This site on a bacterial RNA methyltransferase asks a binder to recognize several kinds of chemistry at once. A helix presents leucines and an isoleucine beside positively charged arginines, while the neighbouring loops offer small side chains, backbone groups and a pair of aromatic rings. The binder is a 94-residue miniprotein that meets the site mainly through its β-strands.

Target sequence: MADLYLALLHHPVYDKNGAVVTTAVTNMDVHDLGRLARTYEVRAVYVATPVPTLRRLVDRIMRHWDTGPGATYNHTRKEALALVRLSTDLDAAIADIEREAGVLPRLIATTAREGGRRLSSTEFRRRLAEPGRPELLILGTGWGLTEDVIGRADDVLEPIRGVSGWNHLSVRSAAAIILDRARGDR

Starting binder: MKGIEMKVYPLPGDDEQVIQIDIEDKDDDVDKLDKFAKEIVKVAKKFAKENGVSVQVEVYKDKDEETGKPFYILQIIVANAEELAEIIKKELGQ

The two are predicted to dock like this:
């Protein structure tokens, strides 16, 4: 199987008005993506932000998990968080993958936007099942990845569609659906 | 203001935003950090109650691993976060 990586970009992304912004990193993002990565054999999840104080928050979350009352060590949390990595930006994540894997990863962008040539979930799943270049799935928080980031990708994954046509999933929900289509057991 | 850094960030898909507040004390006084954090939480909860909105506050306490210097991080998730951030700035003496 090819190695699969995730990058969660908090910058650059669009806000609701089309301005380029930085979004917050939250505790829930870190834990949910770590658990998803563990479940679907993702090699690492890069949480990417240029903001030092947001990176300090992520570092704190990764080091200090509170297991709640009764204070017992949670091995499941530790295993999931071990897959989370901090990065200043997409380029730093790509460089770290290249250093680890010996080759540049294939870049797969995500978008809610329709149109253009798209990589199907079926083709992505098939490609991941065979030996090959590492694959880096790029997820954007906020209102999506900028055109510049999408323009760097080797592929753009088809958007998730429900029966209603409404498409405003959280990034964590989108990641779960994409990963299950790519590496679910069914 | 030295020792306090505050910024508002958008959240996708709703009217809520996140206020992130990073606090340190020049004398590494954890009791001062506790007092600041408690006051910020009180202000945020009062704002939410007065404006009929929900608020979620998370407080993270940590130390720099190399220097041992304590720092706190607060995240406040709330509607009208820009207004709350200005109120917090005034309460902290800018």
């Amino acid at each position: 199987m090819a190695d699969l990586y995730l990058a969660l970009l908090h910058h650059p992304v669009y806000d609701k008005n089309g301005a380029v912004v930085t979004t917050a990193v939250t505790n829930m993002d870190v834990h949910d993506l770590g658990r998803l990565a563990r479940t679907y054999e993702v090699r690492a999840v890069y949480v990417a932000t240029p903001v030092p104080t947001l990176r300090r928050l992520v570092d704190r979350i990764m080091r200090h998990w509170d297991t709640g009352p009764g204070a017992t060590y949670n091995h499941t949390r530790k295993e999931a968080l071990a897959l989370v990595r901090l990065s200043t930006d997409l380029d730093a994540a790509i460089a770290d993958i290249e250093r680890e894997a010996g080759v540049l990863p294939r870049l797969i962008a995500t978008t809610a936007r329709e149109g253009g040539r798209r990589l199907s979930s079926t083709e992505f799943r098939r490609r991941l099942a065979e030996p090959g270049r590492p694959e880096l799935l790029i997820l954007g928080t906020g209102w999506g990845l900028t055109e510049d980031v999408i323009g760097r990708a080797d592929d753009v994954l088809e958007p998730i569609r429900g029966v209603s046509g409404w498409n405003h999933l959280s990034v964590r929900s989108a990641a779960a659906i994409i990963l299950d289509r790519a590496r679910g057991d069914r | 203001m030295k020792g306090i850094e505050m910024k508002v960030y958008p959240l996708p898909g709703d009217d809520e935003q996140v206020i992130q507040i990073d606090i340190e004390d020049k004398d590494d006084d954890v009791d001062k950090l506790d007092k600041f954090a408690k006051e910020i939480v009180k202000v945020a909860k009062k704002f939410a109650k007065e404006n009929g909105v929900s608020v979620q506050v998370e407080v993270y306490k940590d130390k720099d691993e190399e220097t041992g210097k304590p720092f706190y991080i607060l995240q406040i998730i709330v509607a009208n976060a820009e207004e709350l951030a200005e109120i917090i700035k005034k309460e902290l003496g800018q």

All structures and effects described here come from structure prediction, and no binding was measured. Every variant is made by changing binder residues in the best design so far.

## Variant 1: positions 10, 13 and 61

According to the model, Pro10Glu/Gly13Asn/Lys61Leu likely diminishes binding. Binder Pro10 originally rests against target Val21 and Thr23, Gly13 has no lasting contact, and the Lys61 backbone hydrogen-bonds to target Arg60. The variant cannot be placed reliably, so lost proline packing is only a possible cause.

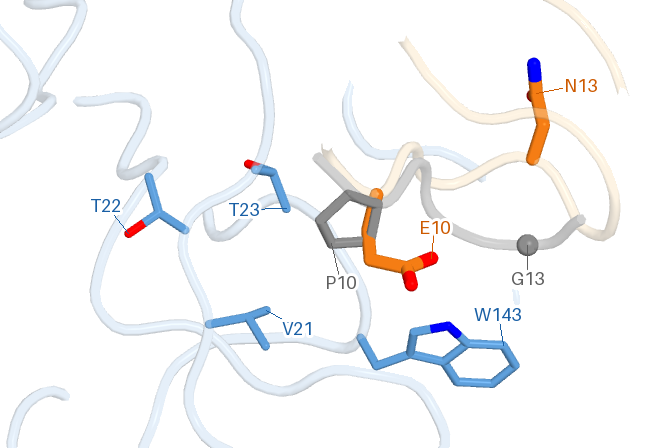
Pro10Glu/Gly13Asn near target Val21, Thr23 and Trp143, with old side chains gray, new ones orange and target residues blue. These views use one predicted model apiece and draw its polar contacts as dashes; the text goes by what most predictions agree on, which may be fewer bonds.

## Variant 2: positions 13 and 22

The double change Gly13His/Asp22Glu is predicted to weaken binding. Binder Asp22, on strand 2, touches target Thr53 and forms a salt bridge with target Arg56. Glutamate carries the same charge one carbon farther out, which may fit less well, but no dependable complex emerges to separate the two changes.

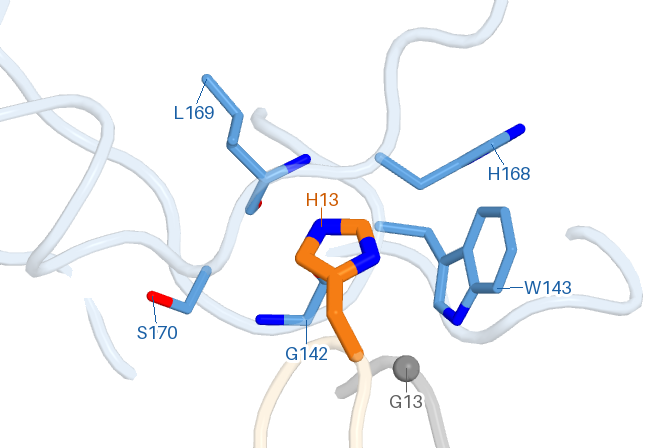
Gly13His beside target Gly142, Trp143 and His168.

## Variant 3: positions 9 and 60

The expected effect of Tyr9Leu/Tyr60Gln is to reduce binding greatly. Binder Tyr9 lies against target Thr23, Ala24 and Leu54, and binder Tyr60 against target Leu57 and Arg60. The new arrangement is uncertain, but removing both rings plausibly costs broad packing surfaces.

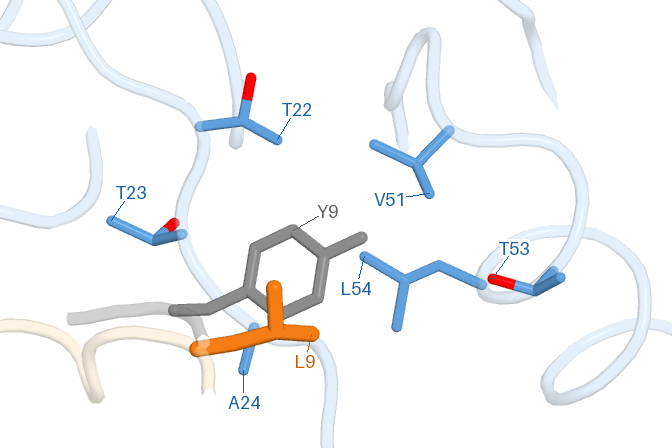
Tyr9Leu among target Thr23, Ala24, Val51 and Leu54.

## Variant 4: positions 18 and 73

The binder carrying Val18Ile/Ile73Lys falls far below the best design so far in predicted binding. Binder Val18 normally meets target Ala24, and binder Ile73 meets target Arg56 and Leu57. Lysine would bring positive charge beside an arginine and a leucine, a likely mismatch, although the model finds no convincing placement.

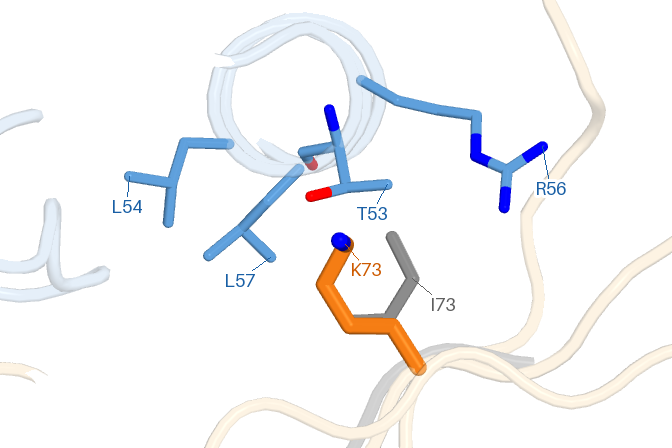
Ile73Lys overlaid on the earlier design's pose, near target Arg56 and Leu57.

## Variant 5: positions 9 and 18

The model suggests that Tyr9Met/Val18Glu sharply diminishes binding. Both original side chains touch target Ala24. A flexible chain and a carboxylate may cover this nonpolar spot poorly, though the variant's own contacts are unresolved.

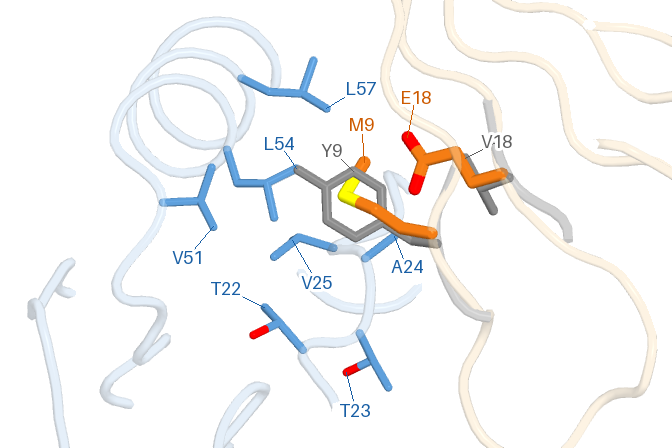
Tyr9Met/Val18Glu around target Thr23, Ala24 and Leu54.

## Variant 6: positions 5, 12 and 65

The triple change Glu5Lys/Pro12Gly/Glu65Lys strengthens computed binding and is carried forward. Binder residue 5 grazes target Thr53 before and after. Like the proline, binder Gly12 brushes target Gly142, and it adds a faint touch on target Thr23. Binder residue 65 loses its salt bridge to target Arg63. These contacts do not explain the gain.

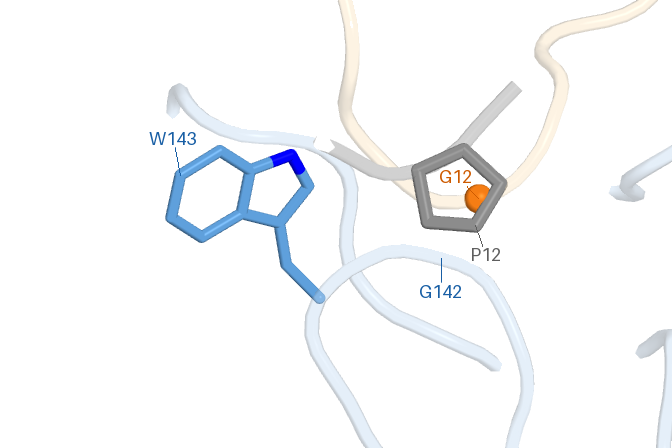
Pro12Gly near target Gly142 and Trp143.

## Variant 7: positions 7 and 9

The predicted effect of Lys7Glu/Tyr9Phe is to improve binding, and both strand 1 changes are kept. Binder Glu7 gains a hydrogen bond to target Thr53, where lysine had no stable partner. Binder Phe9 keeps target Ala24 and Leu54 but trades Thr22 and Thr23 for Val51. A ring without a hydroxyl may suit these hydrocarbon neighbours, although either change could account for the gain.

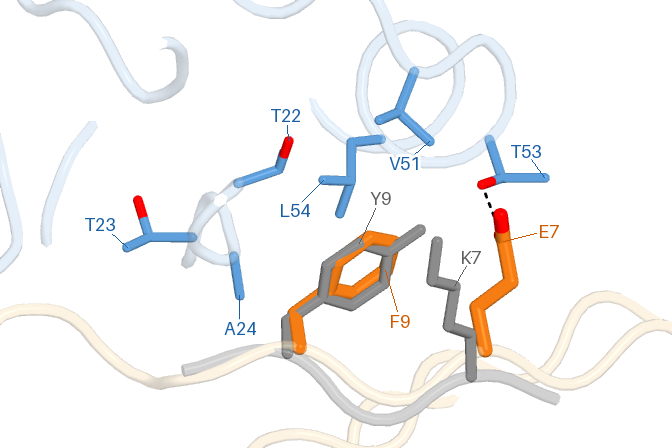
Lys7Glu/Tyr9Phe with target Ala24, Val51, Thr53 and Leu54.

## Variant 8: positions 9 and 22

With Phe9Trp/Asp22Ser, the binder underperforms the best design so far in modelled binding. Tryptophan retains the phenylalanine's partners and adds target Thr22, whereas serine gives up target Thr53 and the salt bridge to target Arg56. The lost ion pair is the more visible cost, but the larger ring may contribute.

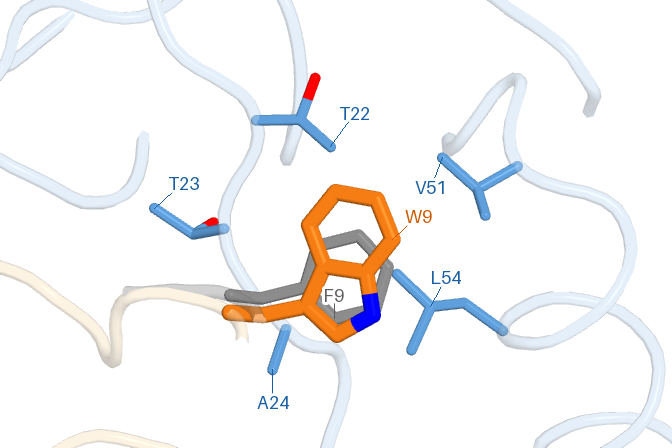
Phe9Trp against target Thr22, Ala24, Val51 and Leu54.

## Variant 9: positions 12, 48 and 92

By the model's account, Gly12Val/Ala48Ser/Leu92Met likely lessens binding. Binder Val12 presses against target Thr141, which glycine only skimmed, while the two helix positions remain off the interface. Valine may restrict the loop, or the helix changes may disturb the binder's fold.

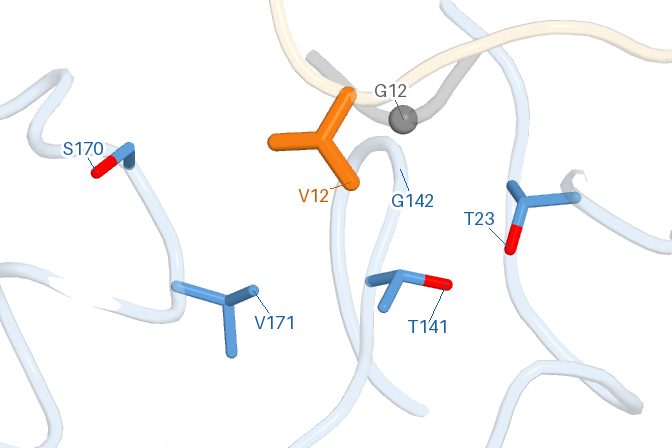
Gly12Val near target Thr23, Thr141 and Gly142.

## Variant 10: positions 9, 10 and 22

The combination Phe9His/Pro10Val/Asp22Gly is expected to weaken binding severely. It makes the ring at binder position 9 more polar and removes the carboxylate paired with target Arg56. It also replaces binder Pro10, which lines target residues 21 to 23 and shares a backbone hydrogen bond with target Ala24. Without a trustworthy structure, the costs cannot be traced further.

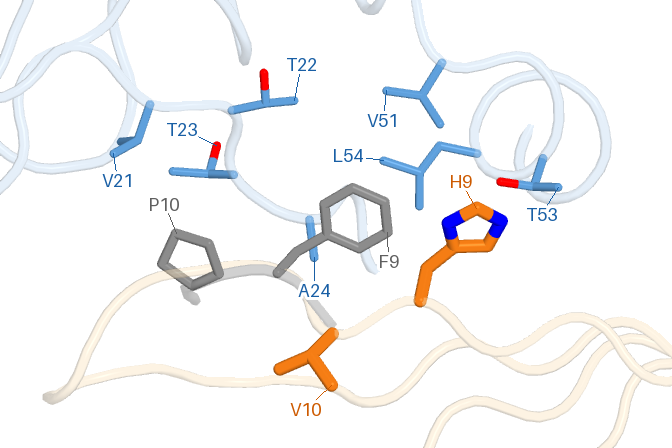
Phe9His/Pro10Val overlaid on the earlier design's pose, near target Val21, Ala24 and Leu54.

## Variant 11: positions 13 and 71

The computed effect of Gly13His/Phe71Tyr is to improve binding, and this becomes the best design so far. Where glycine merely approached target Gly142, binder His13 hydrogen-bonds to that residue's backbone and lies against target Trp143 and His168. Binder residue 71 contacts target Arg56 with either ring. Histidine, offering both a flat face and a hydrogen-bond donor, seems the likelier contributor, though it is not tested alone. Its presence in variant 2 casts suspicion on the accompanying Asp22Glu, albeit in a different background.

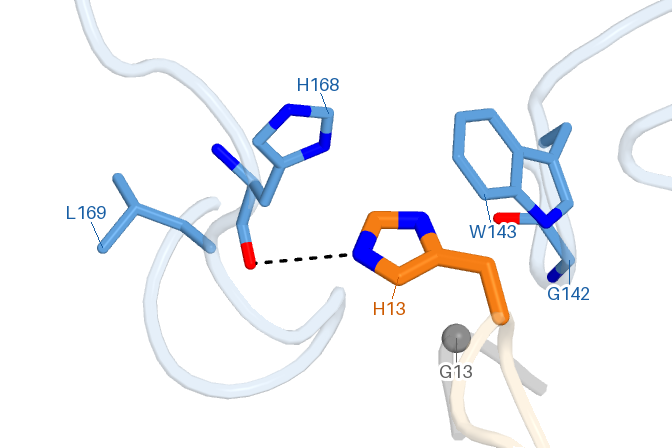
Gly13His with target Gly142, Trp143, His168 and Leu169.

## Variant 12: positions 9, 15 and 75

The binder bearing Phe9Arg/Asp15Glu/Gln75Met is predicted to bind far less well than the best design so far. Binder Arg9 gains target Thr23 but loses Leu54, and binder Glu15 loses a marginal contact with target Lys16. Binder Met75 still touches target Leu57 but cannot make glutamine's hydrogen bond to the target Val25 backbone. Binder Lys5 and Glu7 also release target Thr53. Charge in a nonpolar patch and the missing hydrogen bonds probably both matter.

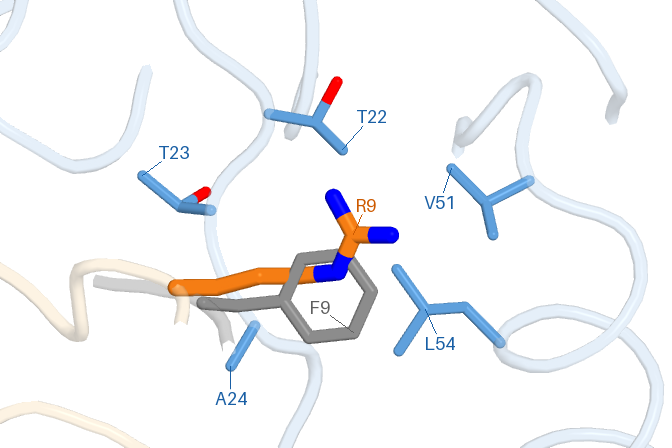
Phe9Arg among target Thr23, Ala24, Val51 and Leu54.

## Variant 13: positions 22 and 62

The model indicates that Asp22Glu/Asp62Ala likely diminishes binding greatly. Binder Glu22 preserves the salt bridge to target Arg56, while binder Ala62 stays against target Arg60 but cannot pair with Arg63. Nearby contacts rearrange, and binder Gln20 loses its hydrogen bond to the target Thr53 backbone. Both the missing charge and the longer acid may be responsible.

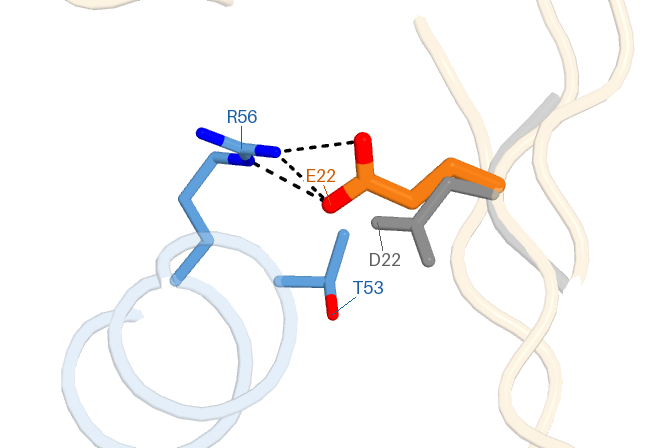
Asp22Glu beside target Thr53 and Arg56.

## Variant 14: positions 10 and 60

The paired change Pro10Phe/Tyr60Phe markedly weakens predicted binding. Binder Phe10 loses all of proline's contacts, including the backbone hydrogen bond to target Ala24. Binder Phe60 keeps target Leu57, Arg60 and Ile61 and adds Asn27. The whole binder shifts, and its Lys5 and Glu7 leave target Thr53. The pattern points toward position 10 without clearing position 60.

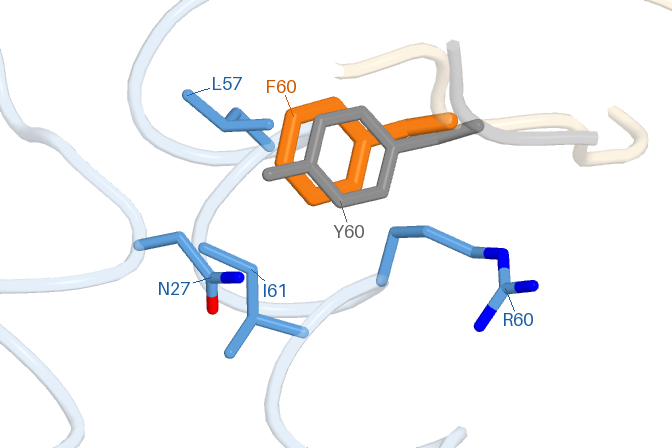
Tyr60Phe with target Asn27, Leu57, Arg60 and Ile61.

## Variant 15: positions 12, 61 and 77

The modelled effect of Gly12Leu/Lys61Tyr/Ile77Thr is a large reduction in binding. Binder Leu12 reaches target Thr141, Gly142, Ser170 and Val171, but binder His13 loses its hydrogen bond to target Gly142 and its contact with target His168. Binder Tyr61 retains the backbone bond to target Arg60, and Thr77 gives up a slight touch on target Thr26. Bulk at position 12 may gain contacts at its neighbour's expense.

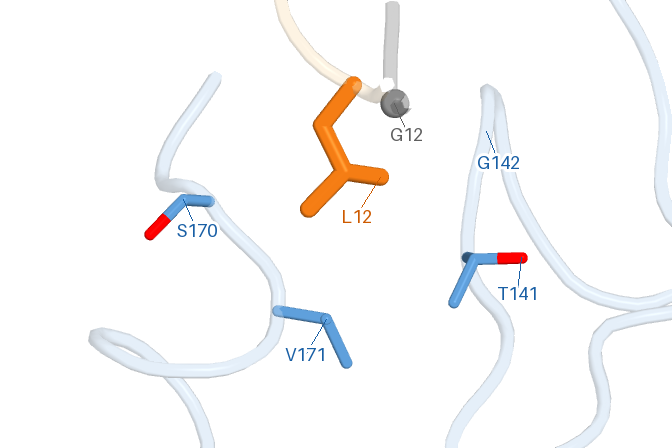
Gly12Leu among target Thr141, Gly142, Ser170 and Val171.

## Variant 16: positions 13 and 65

Carrying His13Asp/Lys65Glu, the binder roughly matches the best design so far in predicted binding, and the changes are not kept. Binder Asp13 retains only the contact with target Trp143, while binder Glu65 turns a like-charge encounter with target Arg63 into a salt bridge. A loss and a gain may cancel, or both may be small.

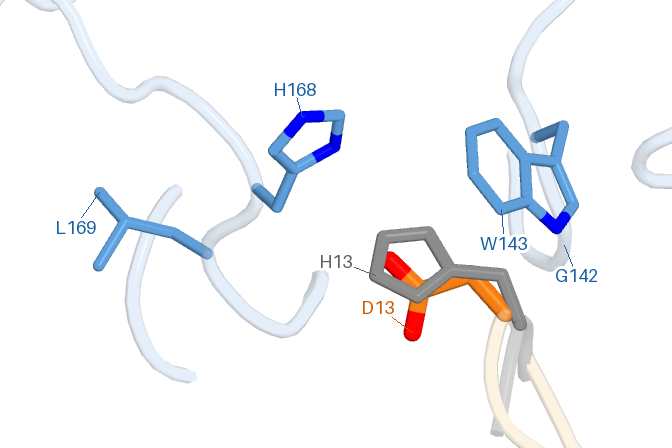
His13Asp near target Gly142, Trp143 and His168.

## Variant 17: positions 9, 60 and 65

Judging from the model, Phe9Val/Tyr60Met/Lys65Tyr likely lowers binding steeply. It removes a positive charge near target Arg63, but also the rings that cover target Leu54 and Leu57. No reliable complex results, and lost aromatic packing is a reasonable suspect, as in variant 3.

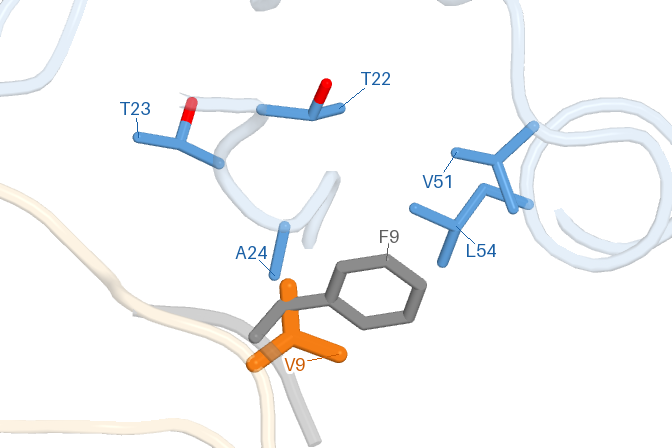
Phe9Val beside target Ala24, Val51 and Leu54.

## Variant 18: positions 10 and 20

The double change Pro10Ile/Gln20Glu is computed to weaken binding greatly. Binder Gln20 hydrogen-bonds to the target Thr53 backbone, and a carboxylate cannot stand in for an amide donor. Isoleucine also lacks the ring that may hold binder residue 10 in register with target Ala24. Both explanations are tentative, since the variant's placement is uncertain.

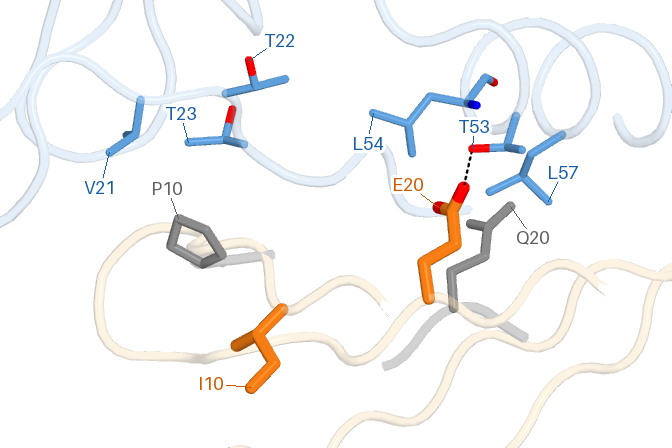
Pro10Ile/Gln20Glu near target Val21, Thr23, Thr53 and Leu54.

## What the target favors

The best design overall is variant 11, which carries Glu5Lys/Lys7Glu/Tyr9Phe/Pro12Gly/Gly13His/Glu65Lys/Phe71Tyr and is predicted to bind far better than the starting binder.

Final binder: MKGIKMEVFPLGHDDEQVIQIDIEDKDDDVDKLDKFAKEIVKVAKKFAKENGVSVQVEVYKDKDKETGKPYYILQIIVANAEELAEIIKKELGQ

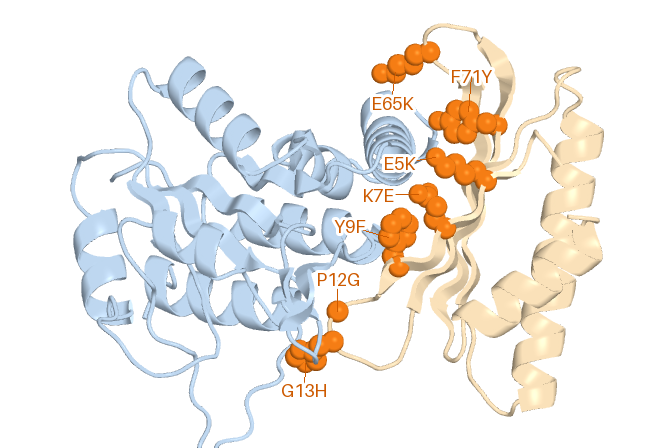
The final complex, with the target pale blue, the binder pale orange and side chains that differ from the start as orange spheres.

Because changes always come in groups, preferences at single positions are inferences. The predictions favor a nonpolar centre: binder Phe9 against target Ala24, Val51 and Leu54, binder Pro10 along target residues 21 to 24, binder Val18 on target Ala24, and binder Tyr60 and Ile73 over target Leu57.

Around this centre, they favor aspartates at binder positions 22 and 62 to pair with target Arg56 and Arg63. They also favor hydrogen bonds from binder Glu7 and Gln20 to target Thr53, and from binder Gln75 to the target Val25 backbone. In the binder's loop, glycine at 12 and histidine at 13 suit the surface around target Gly142 and Trp143, while position 65 appears to accept either charge.

The changes to avoid, on these predictions, are removing the rings at binder positions 9 and 60, replacing Pro10, placing charge at 9, 18 or 73, putting a branched side chain at 12, and lengthening or removing the acid at 22.